# Reading substitutions in a nanobody against a YwqK family antitoxin

The target is a toxin-antitoxin system YwqK family antitoxin from Candidatus Binatus sp., possibly a single domain of it. All structures and outcomes here are computed, not measured.

Target: MKTVNGQDVKEGPFVIYHDDGSKMLQGEYHDGKQTGEWTRWYDNGQKASVDHYKDGVQDGEHTGWYTDGKIAAIGMYRDGKRDGVWKRWDPQGFKNWEETYKDDKKIS

Starting nanobody: QVQLQESGGGLVQPGGSLRLSCAASGSISSLDYMGWYRQPPGKQREWVATILDVGTTYYADSVKGRFAISRDNAKNTVYLQMNDLKPEDTAVYYCNARDGSSSSWGQGTQVTVSS

Computed backbone of the complex, before any changes:
């Protein structure tokens, strides 16, 4: 926490835990806004997603995984919206495909 | 201390909808997040959804696309819109809030989905 214009705002590390004490969500705040890398985990300890924020808005690489640790998705966000080529995998990892987005709308 | 009051539970048929509410009062000036958990009959309590004070939402896989969490900051109230309800959604639903180092829990509201 820090004070800006007489108001306390979030600053620094932030974490939420599952009931069993394992991490559920972890990231960082700057000037009361999500910044940098934010990680979510399943309750079995496997990463569920890694996302990036700039000034509180999702911006940068997204990586998503299935509960068994296999990759599920890779793509980019720009100004809070999916942008560009996103690669997806089925849960078994046998099939993958690409989806292209502009302003969070699938265009191919 | 934060006090939480849940409402909106009930009996509903599969495919139906319910909206839960959780009003926060007391020492609420620094809540980090609010969320919902549920305890199915005979099972451990499980996480359902979280909304950060900045508005970002997160969902358990089992409810994603069917449930929507939202917050009315003026009323310090969190809602859980539950659509396309299934028998496995039957549980006592608990509201949860965190203000830095401590958590507060509501008393729970029963949701029963049965044909």
């Amino acid at each position: 926490m820090k004070t800006v214009n007489g108001q306390d705002v979030k600053e620094g590390p932030f974490v939420i835990y599952h009931d069993d004490g394992s991490k559920m969500l972890q990231g960082e705040y700057h000037d009361g806004k999500q910044t940098g890398e934010w990680t979510r985990w399943y309750d079995n300890g496997q990463k569920a997603s890694v996302d990036h924020y700039k000034d509180g808005v999702q911006d940068g690489e997204h990586t998503g995984w299935y509960t068994d640790g296999k990759i599920a998705a890779i793509g980019m966000y720009r100004d809070g919206k999916r942008d560009g080529v996103w690669k997806r995998w089925d849960p078994q990892g046998f099939k993958n495909w690409e989806e292209t987005y502009k302003d969070d709308k699938k265009i191919s | 201390q934060v006090q939480l009051q849940e409402s909106g539970g009930g009996l509903v048929q599969p495919g139906g909808s319910l909206r839960l509410s959780c009003a926060a009062s007391g020492s609420i000036s620094s809540l980090d997040y609010m969320g919902w958990y549920r305890q199915p009959p005979g099972k451990q309590r499980e996480w359902v959804a979280t909304i950060l004070d900045v508005g970002t939402t997160y969902y358990a896989d089992s409810v994603k696309g069917r449930f929507a969490i939202s917050r009315d900051n003026a009323k310090n109230t969190v809602y859980l819109q539950m659509n396309d309800l299934k028998p496995e959604d039957t549980a006592v639903y608990y509201c949860n809030a965190r203000d830095g180092s401590s958590s507060s829990w509501g008393q729970g509201t029963q949701v029963t989905v049965s044909s």

Numbering runs sequentially along each chain, without an antibody scheme.

In CDR2, Leu52 rests on the target's strand residues Phe14, Leu25 and Trp38. Nearby, Val54, Thr56 and Tyr58 cover target Tyr29, Gln34, Leu25 and Arg40, while Asp53 and CDR1's Asp32 pair with target Lys10. Tyr33 meets target Ile16, and framework Arg45 and Trp47 reach target Asp19 and Met24. Each variant is compared with the working design, the best so far.

## Histidine in place of Leu52

Leu52 lies against target Phe14, Leu25 and Trp38. Histidine is predicted to impair binding severely, leaving no reliable pose. A polar ring probably suits this greasy patch poorly.

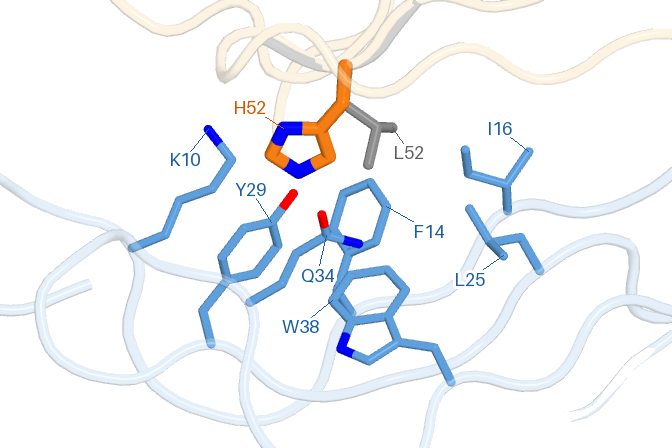
Histidine 52 (orange) and the original leucine (gray), overlaid on the earlier pose near target Phe14, Leu25 and Trp38 (blue). The close-ups each come from a single predicted structure, whose polar contacts are dashed; some don't hold up in repeat predictions, and the text doesn't count them.

## Phenylalanine in place of Leu52

Phenylalanine offers the same patch a nonpolar ring. It is predicted to be strongly deleterious, and the placement is uncertain. Shape evidently matters as well as hydrophobicity.

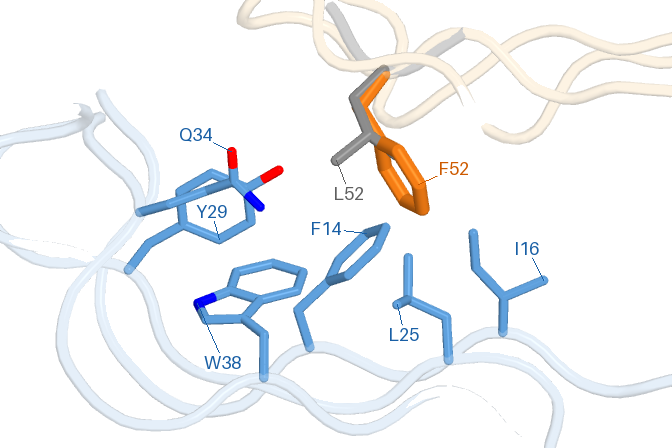
Phenylalanine 52 overlaid on the earlier pose near target Phe14, Leu25 and Trp38.

## Tryptophan in place of Asp53

Asp53 forms a salt bridge with target Lys10. The substitution is predicted to improve binding and enters the working design. Tryptophan lies against the lysine, perhaps replacing charge pairing with nonpolar contact, and framework Asp61 gains a hydrogen bond to target Tyr42.

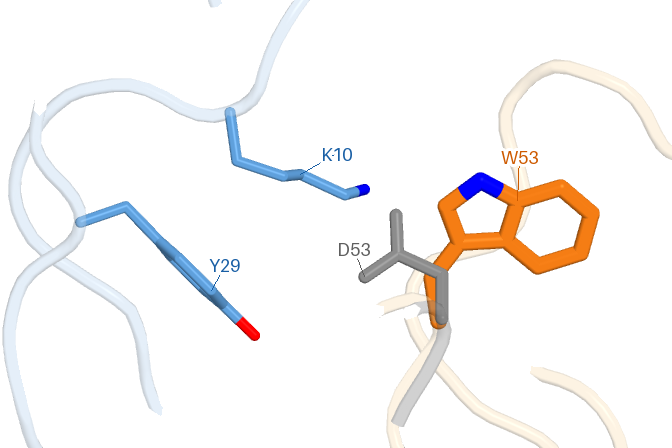
Tryptophan 53 with target Lys10 and Tyr29.

## Leucine in place of Asp32, valine in place of Thr56

Asp32 pairs with target Lys10 and touches Phe14; Thr56 hydrogen-bonds to target Gln34. Together the substitutions are predicted to weaken binding greatly. No dependable pose emerges, possibly because both remove polar partners.

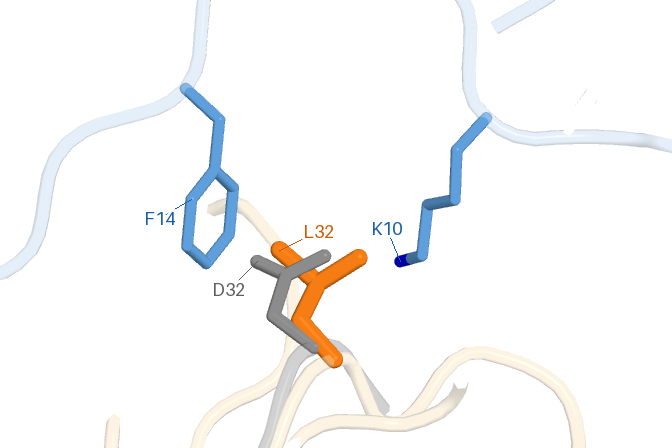
Leucine 32 overlaid on the earlier pose near target Lys10 and Phe14.

## Glycine in place of Thr56

This removes the side chain that bonds to and leans on target Gln34. It is predicted to impair binding sharply, with no settled pose. Lost contact and a floppier loop may both contribute.

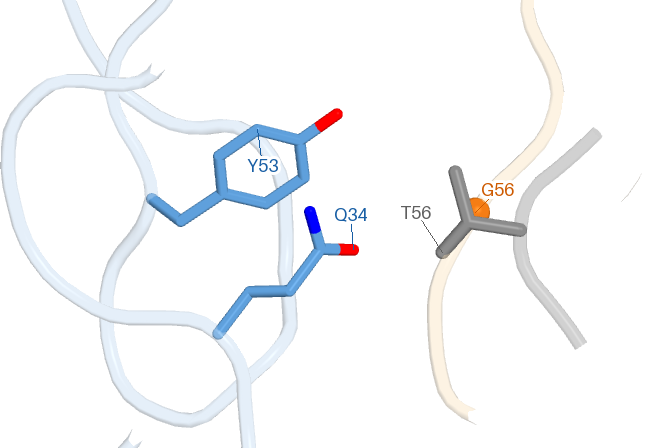
Glycine 56 with target Gln34 and Tyr53.

## Alanine in place of Tyr58

Tyr58 covers target Leu25 and Arg40 and here hydrogen-bonds to Gln34. Alanine is predicted to be highly deleterious. The docking is uncertain, and a methyl group presumably cannot span that surface.

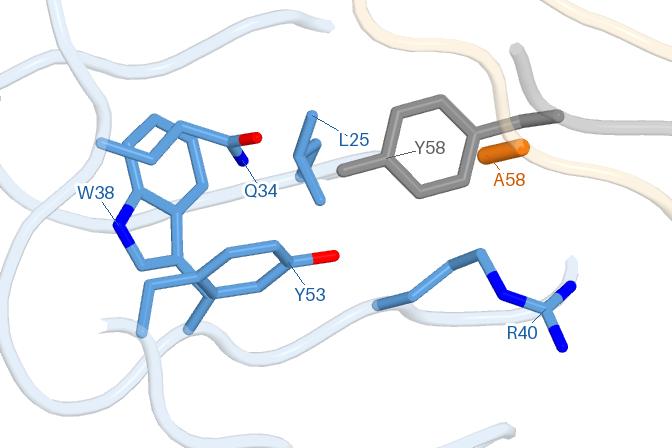
Alanine 58 with target Leu25, Gln34 and Arg40.

## Isoleucine in place of Thr57, asparagine in place of Arg98

Neither original residue touches the target consistently. The pair is predicted to strengthen binding, and both are carried forward. The replacements make no lasting contact either, so the gain is unexplained.

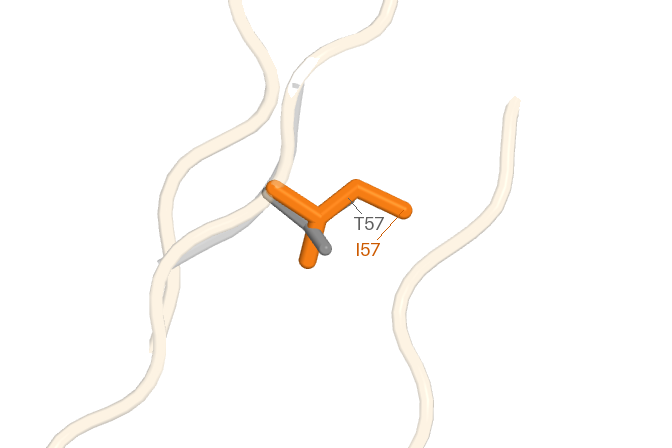
Isoleucine 57, with no target residue near enough to draw.

## Isoleucine in place of Thr50, proline in place of Leu52

Thr50 grazes target Ile16, while Leu52 covers the hydrophobic patch. This variant is predicted to weaken binding drastically and lacks a credible pose. Proline may distort CDR2, though isoleucine could share responsibility.

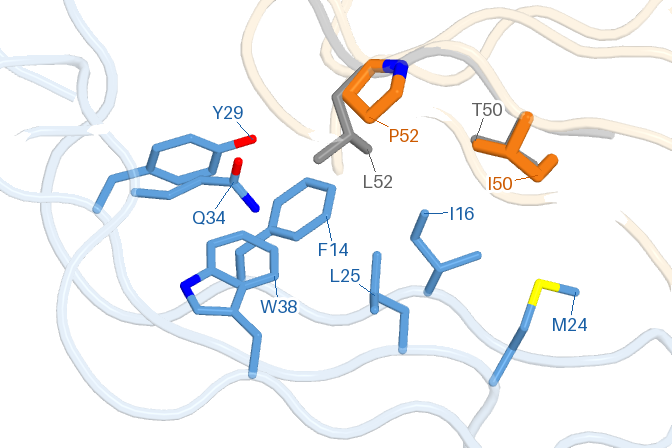
Isoleucine 50 and proline 52 overlaid on the earlier pose near target Phe14, Ile16, Leu25 and Trp38.

## Asparagine in place of Ser30, isoleucine in place of Leu52

Ser30 brushes target Lys10, and Leu52 holds its three hydrophobic partners. The combination is predicted to be neutral and is not kept. Ile52 retains target Phe14 and Trp38 but loses Leu25. Asn30 touches target Met1 and makes a backbone hydrogen bond with Lys10, and Trp53 reaches target Gly32. A similar aliphatic residue seems tolerable at 52, although these gains could mask a cost.

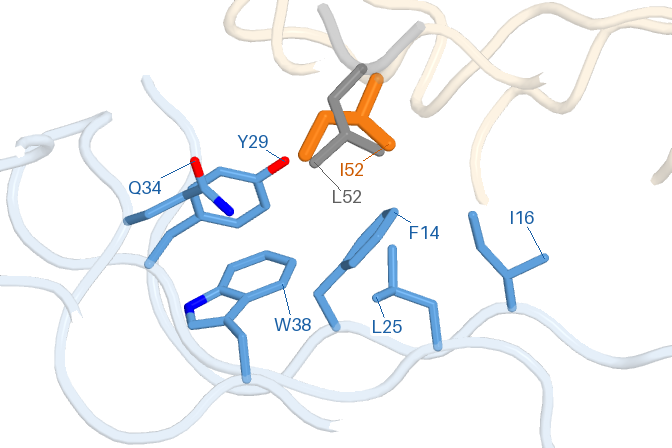
Isoleucine 52 with target Phe14, Leu25 and Trp38.

## Asparagine in place of Asp32, glycine in place of Thr56

These positions engage target Lys10 and Gln34, respectively. The pair is predicted to be strongly deleterious. Asn32 loses steady contact, Gly56 bonds to Gln34 through the backbone, and the pose shifts. Nanobody Tyr33, Trp47 and Val54 find new partners, but Arg45, Trp47 and Leu52 lose target Asp19, Met24 and Phe14, respectively. Glycine alone could account for the decline.

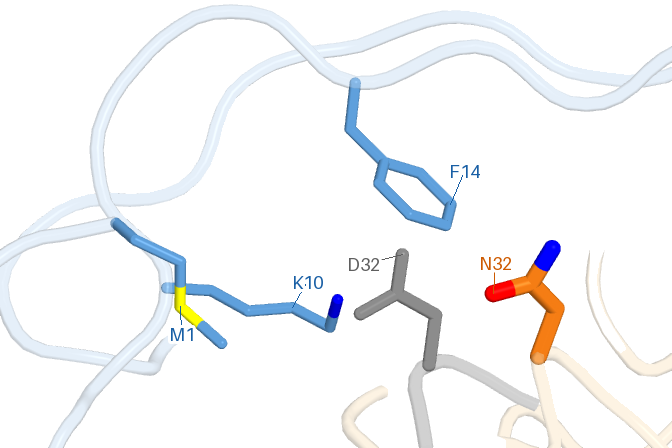
Asparagine 32 with target Met1, Lys10 and Phe14.

## Asparagine in place of Thr56

Asparagine keeps a polar group where threonine meets target Gln34. It is predicted to impair binding greatly, leaving the pose unresolved. Hydrogen-bonding ability alone appears insufficient without threonine's compact, branched shape.

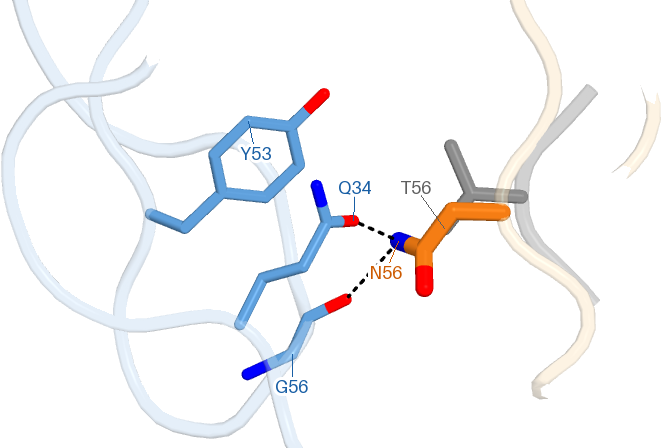
Asparagine 56 with target Gln34 and Tyr53.

## Asparagine in place of Asp32, phenylalanine in place of Tyr58

Asp32 loses the charge facing target Lys10, and Tyr58, over target Leu25 and Arg40, loses its hydroxyl. The changes are predicted to weaken binding severely. With no trustworthy pose, this variant cannot separate their effects.

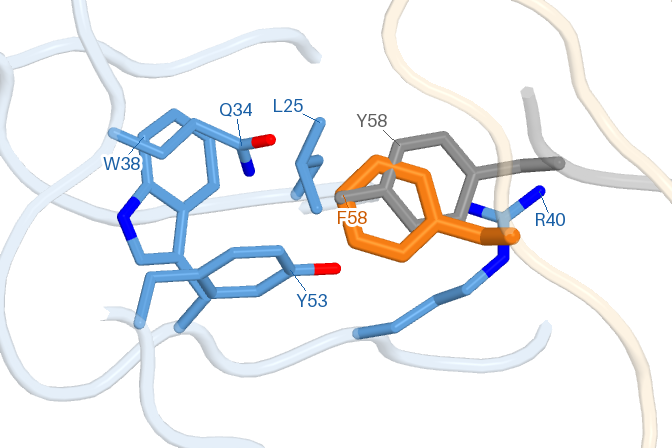
Phenylalanine 58 with target Leu25, Gln34 and Arg40.

## Arginine in place of both Leu52 and Thr56

The original residues meet the target's hydrophobic patch and Gln34. Two arginines are predicted to be highly deleterious, and no clear pose forms. Long, charged chains probably fit badly here.

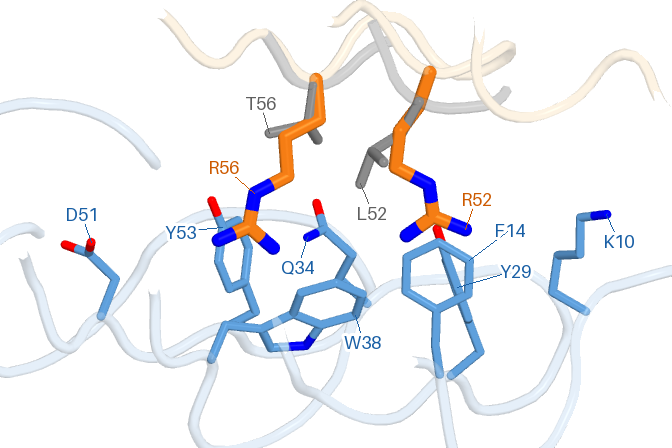
Arginines 52 and 56 overlaid on the earlier pose near target Phe14, Gln34 and Trp38.

## Phenylalanine in place of Tyr58

Only the hydroxyl is removed from the ring covering target Leu25 and Arg40. This is predicted to impair binding sharply, with no reliable placement. The hydroxyl seems important, although its earlier bond to target Gln34 is not seen in the working design, so the reason is unclear.

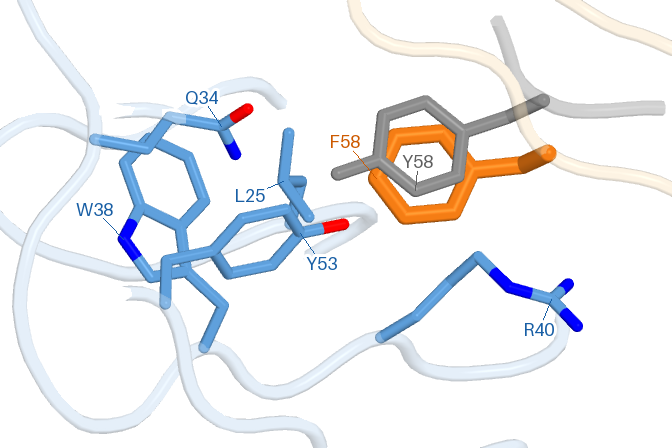
Phenylalanine 58 with target Leu25, Gln34 and Arg40.

## Isoleucine in place of Asp32, glycine in place of Thr56

The side chains engaging target Lys10 and Gln34 are both replaced. The variant is predicted to weaken binding greatly and has no convincing pose. Since glycine does this alone, little can be inferred about isoleucine.

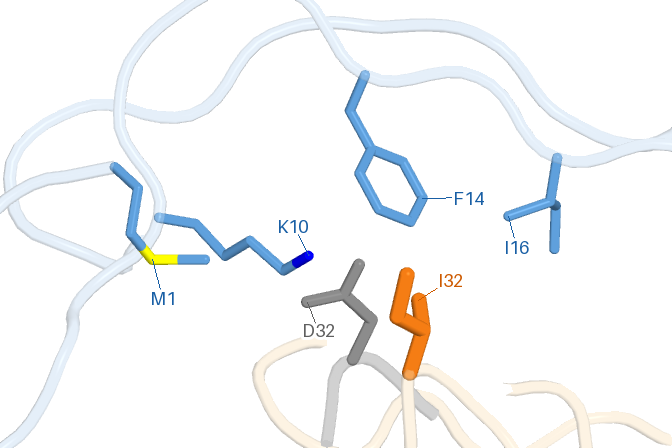
Isoleucine 32 with target Lys10, Phe14 and Ile16.

## Leucine in place of Thr56, phenylalanine in place of Tyr58

Thr56 meets target Gln34, and Tyr58 covers target Leu25 and Arg40. Removing both hydroxyls is predicted to be severely deleterious. The pose is uncertain, as with phenylalanine alone.

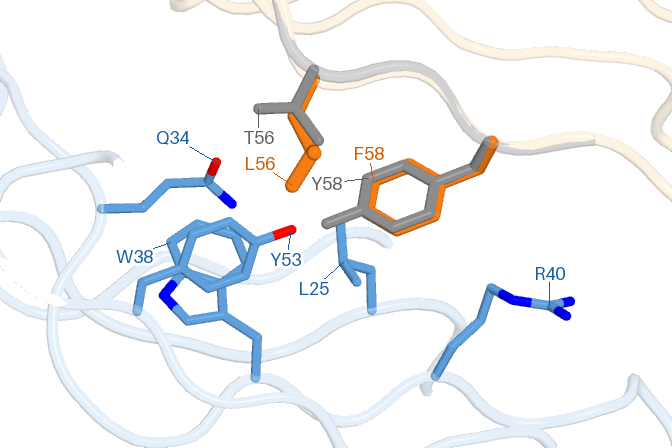
Leucine 56 and phenylalanine 58 overlaid on the earlier pose near target Leu25, Gln34 and Arg40.

## Arginine in place of both Tyr59 and Asp99

Tyr59 skims target Arg40, and Asp99 has no stable contact. The pair is predicted to be beneficial and joins the working design. Arg59 also only skims Arg40, and Arg99 stays unengaged, so contacts offer no explanation.

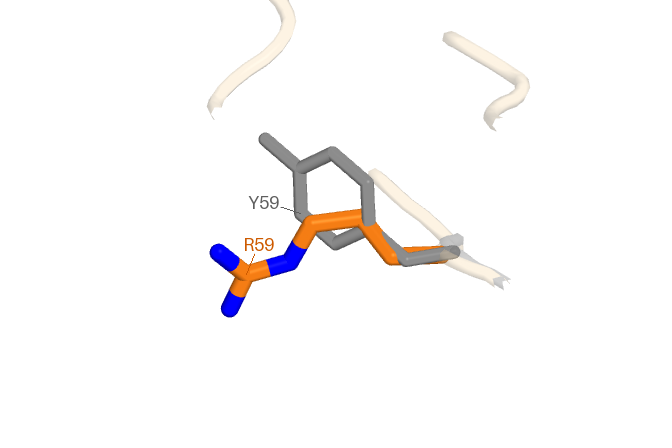
Arginine 59, with no target residue near enough to draw.

## Aspartate in place of Trp53, leucine in place of Arg59

Trp53 lies against target Lys10, while Arg59 grazes target Arg40. These substitutions are predicted to improve binding, and both are kept. Asp53 restores its salt bridge, Asp32 presses closer on Lys10, and Asp61 settles against target Tyr42. Leu59 makes little contact but removes a positive charge near Arg40. Either substitution could be responsible, and the earlier gain from tryptophan suggests that position 53 depends on context.

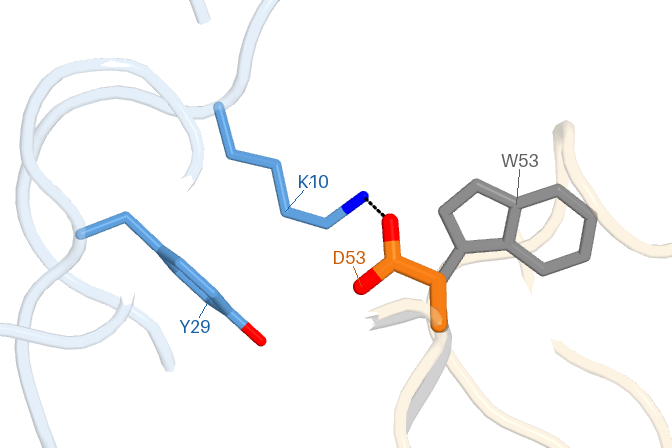
Aspartate 53 with target Lys10 and Tyr29.

## What the target asks of a binder

This last variant is the best overall and is predicted to bind far better than the start, with a confidently modelled interface. It differs by Ile57, Leu59, Asn98 and Arg99.

Final nanobody: QVQLQESGGGLVQPGGSLRLSCAASGSISSLDYMGWYRQPPGKQREWVATILDVGTIYLADSVKGRFAISRDNAKNTVYLQMNDLKPEDTAVYYCNANRGSSSSWGQGTQVTVSS

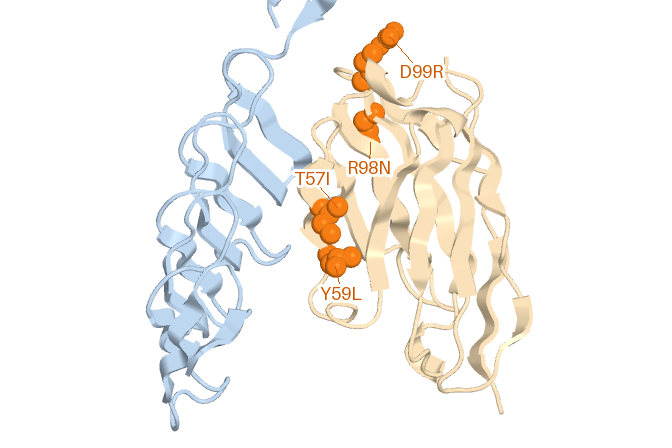
The final complex, with the target pale blue, the nanobody pale orange and changed side chains as orange spheres.

The predictions favor preserving the CDR2 core: leucine, or possibly isoleucine, at 52 over target Phe14, Leu25 and Trp38; threonine at 56 for target Gln34; and tyrosine at 58 over target Leu25 and Arg40. They disfavor histidine or phenylalanine at 52, glycine or asparagine at 56, and loss of the hydroxyl at 58.

Target Lys10 accepts aspartate or tryptophan at nanobody position 53. Asp32 looks worth keeping, though it was never changed alone. Nanobody Tyr33, Arg45, Trp47 and Val54 supply untested supporting contacts, as does Asp61, which finally pairs with target Arg40 and bonds to Tyr42. The retained changes all lie outside the main contacts, so the predictions favor exploring the periphery while leaving the core intact.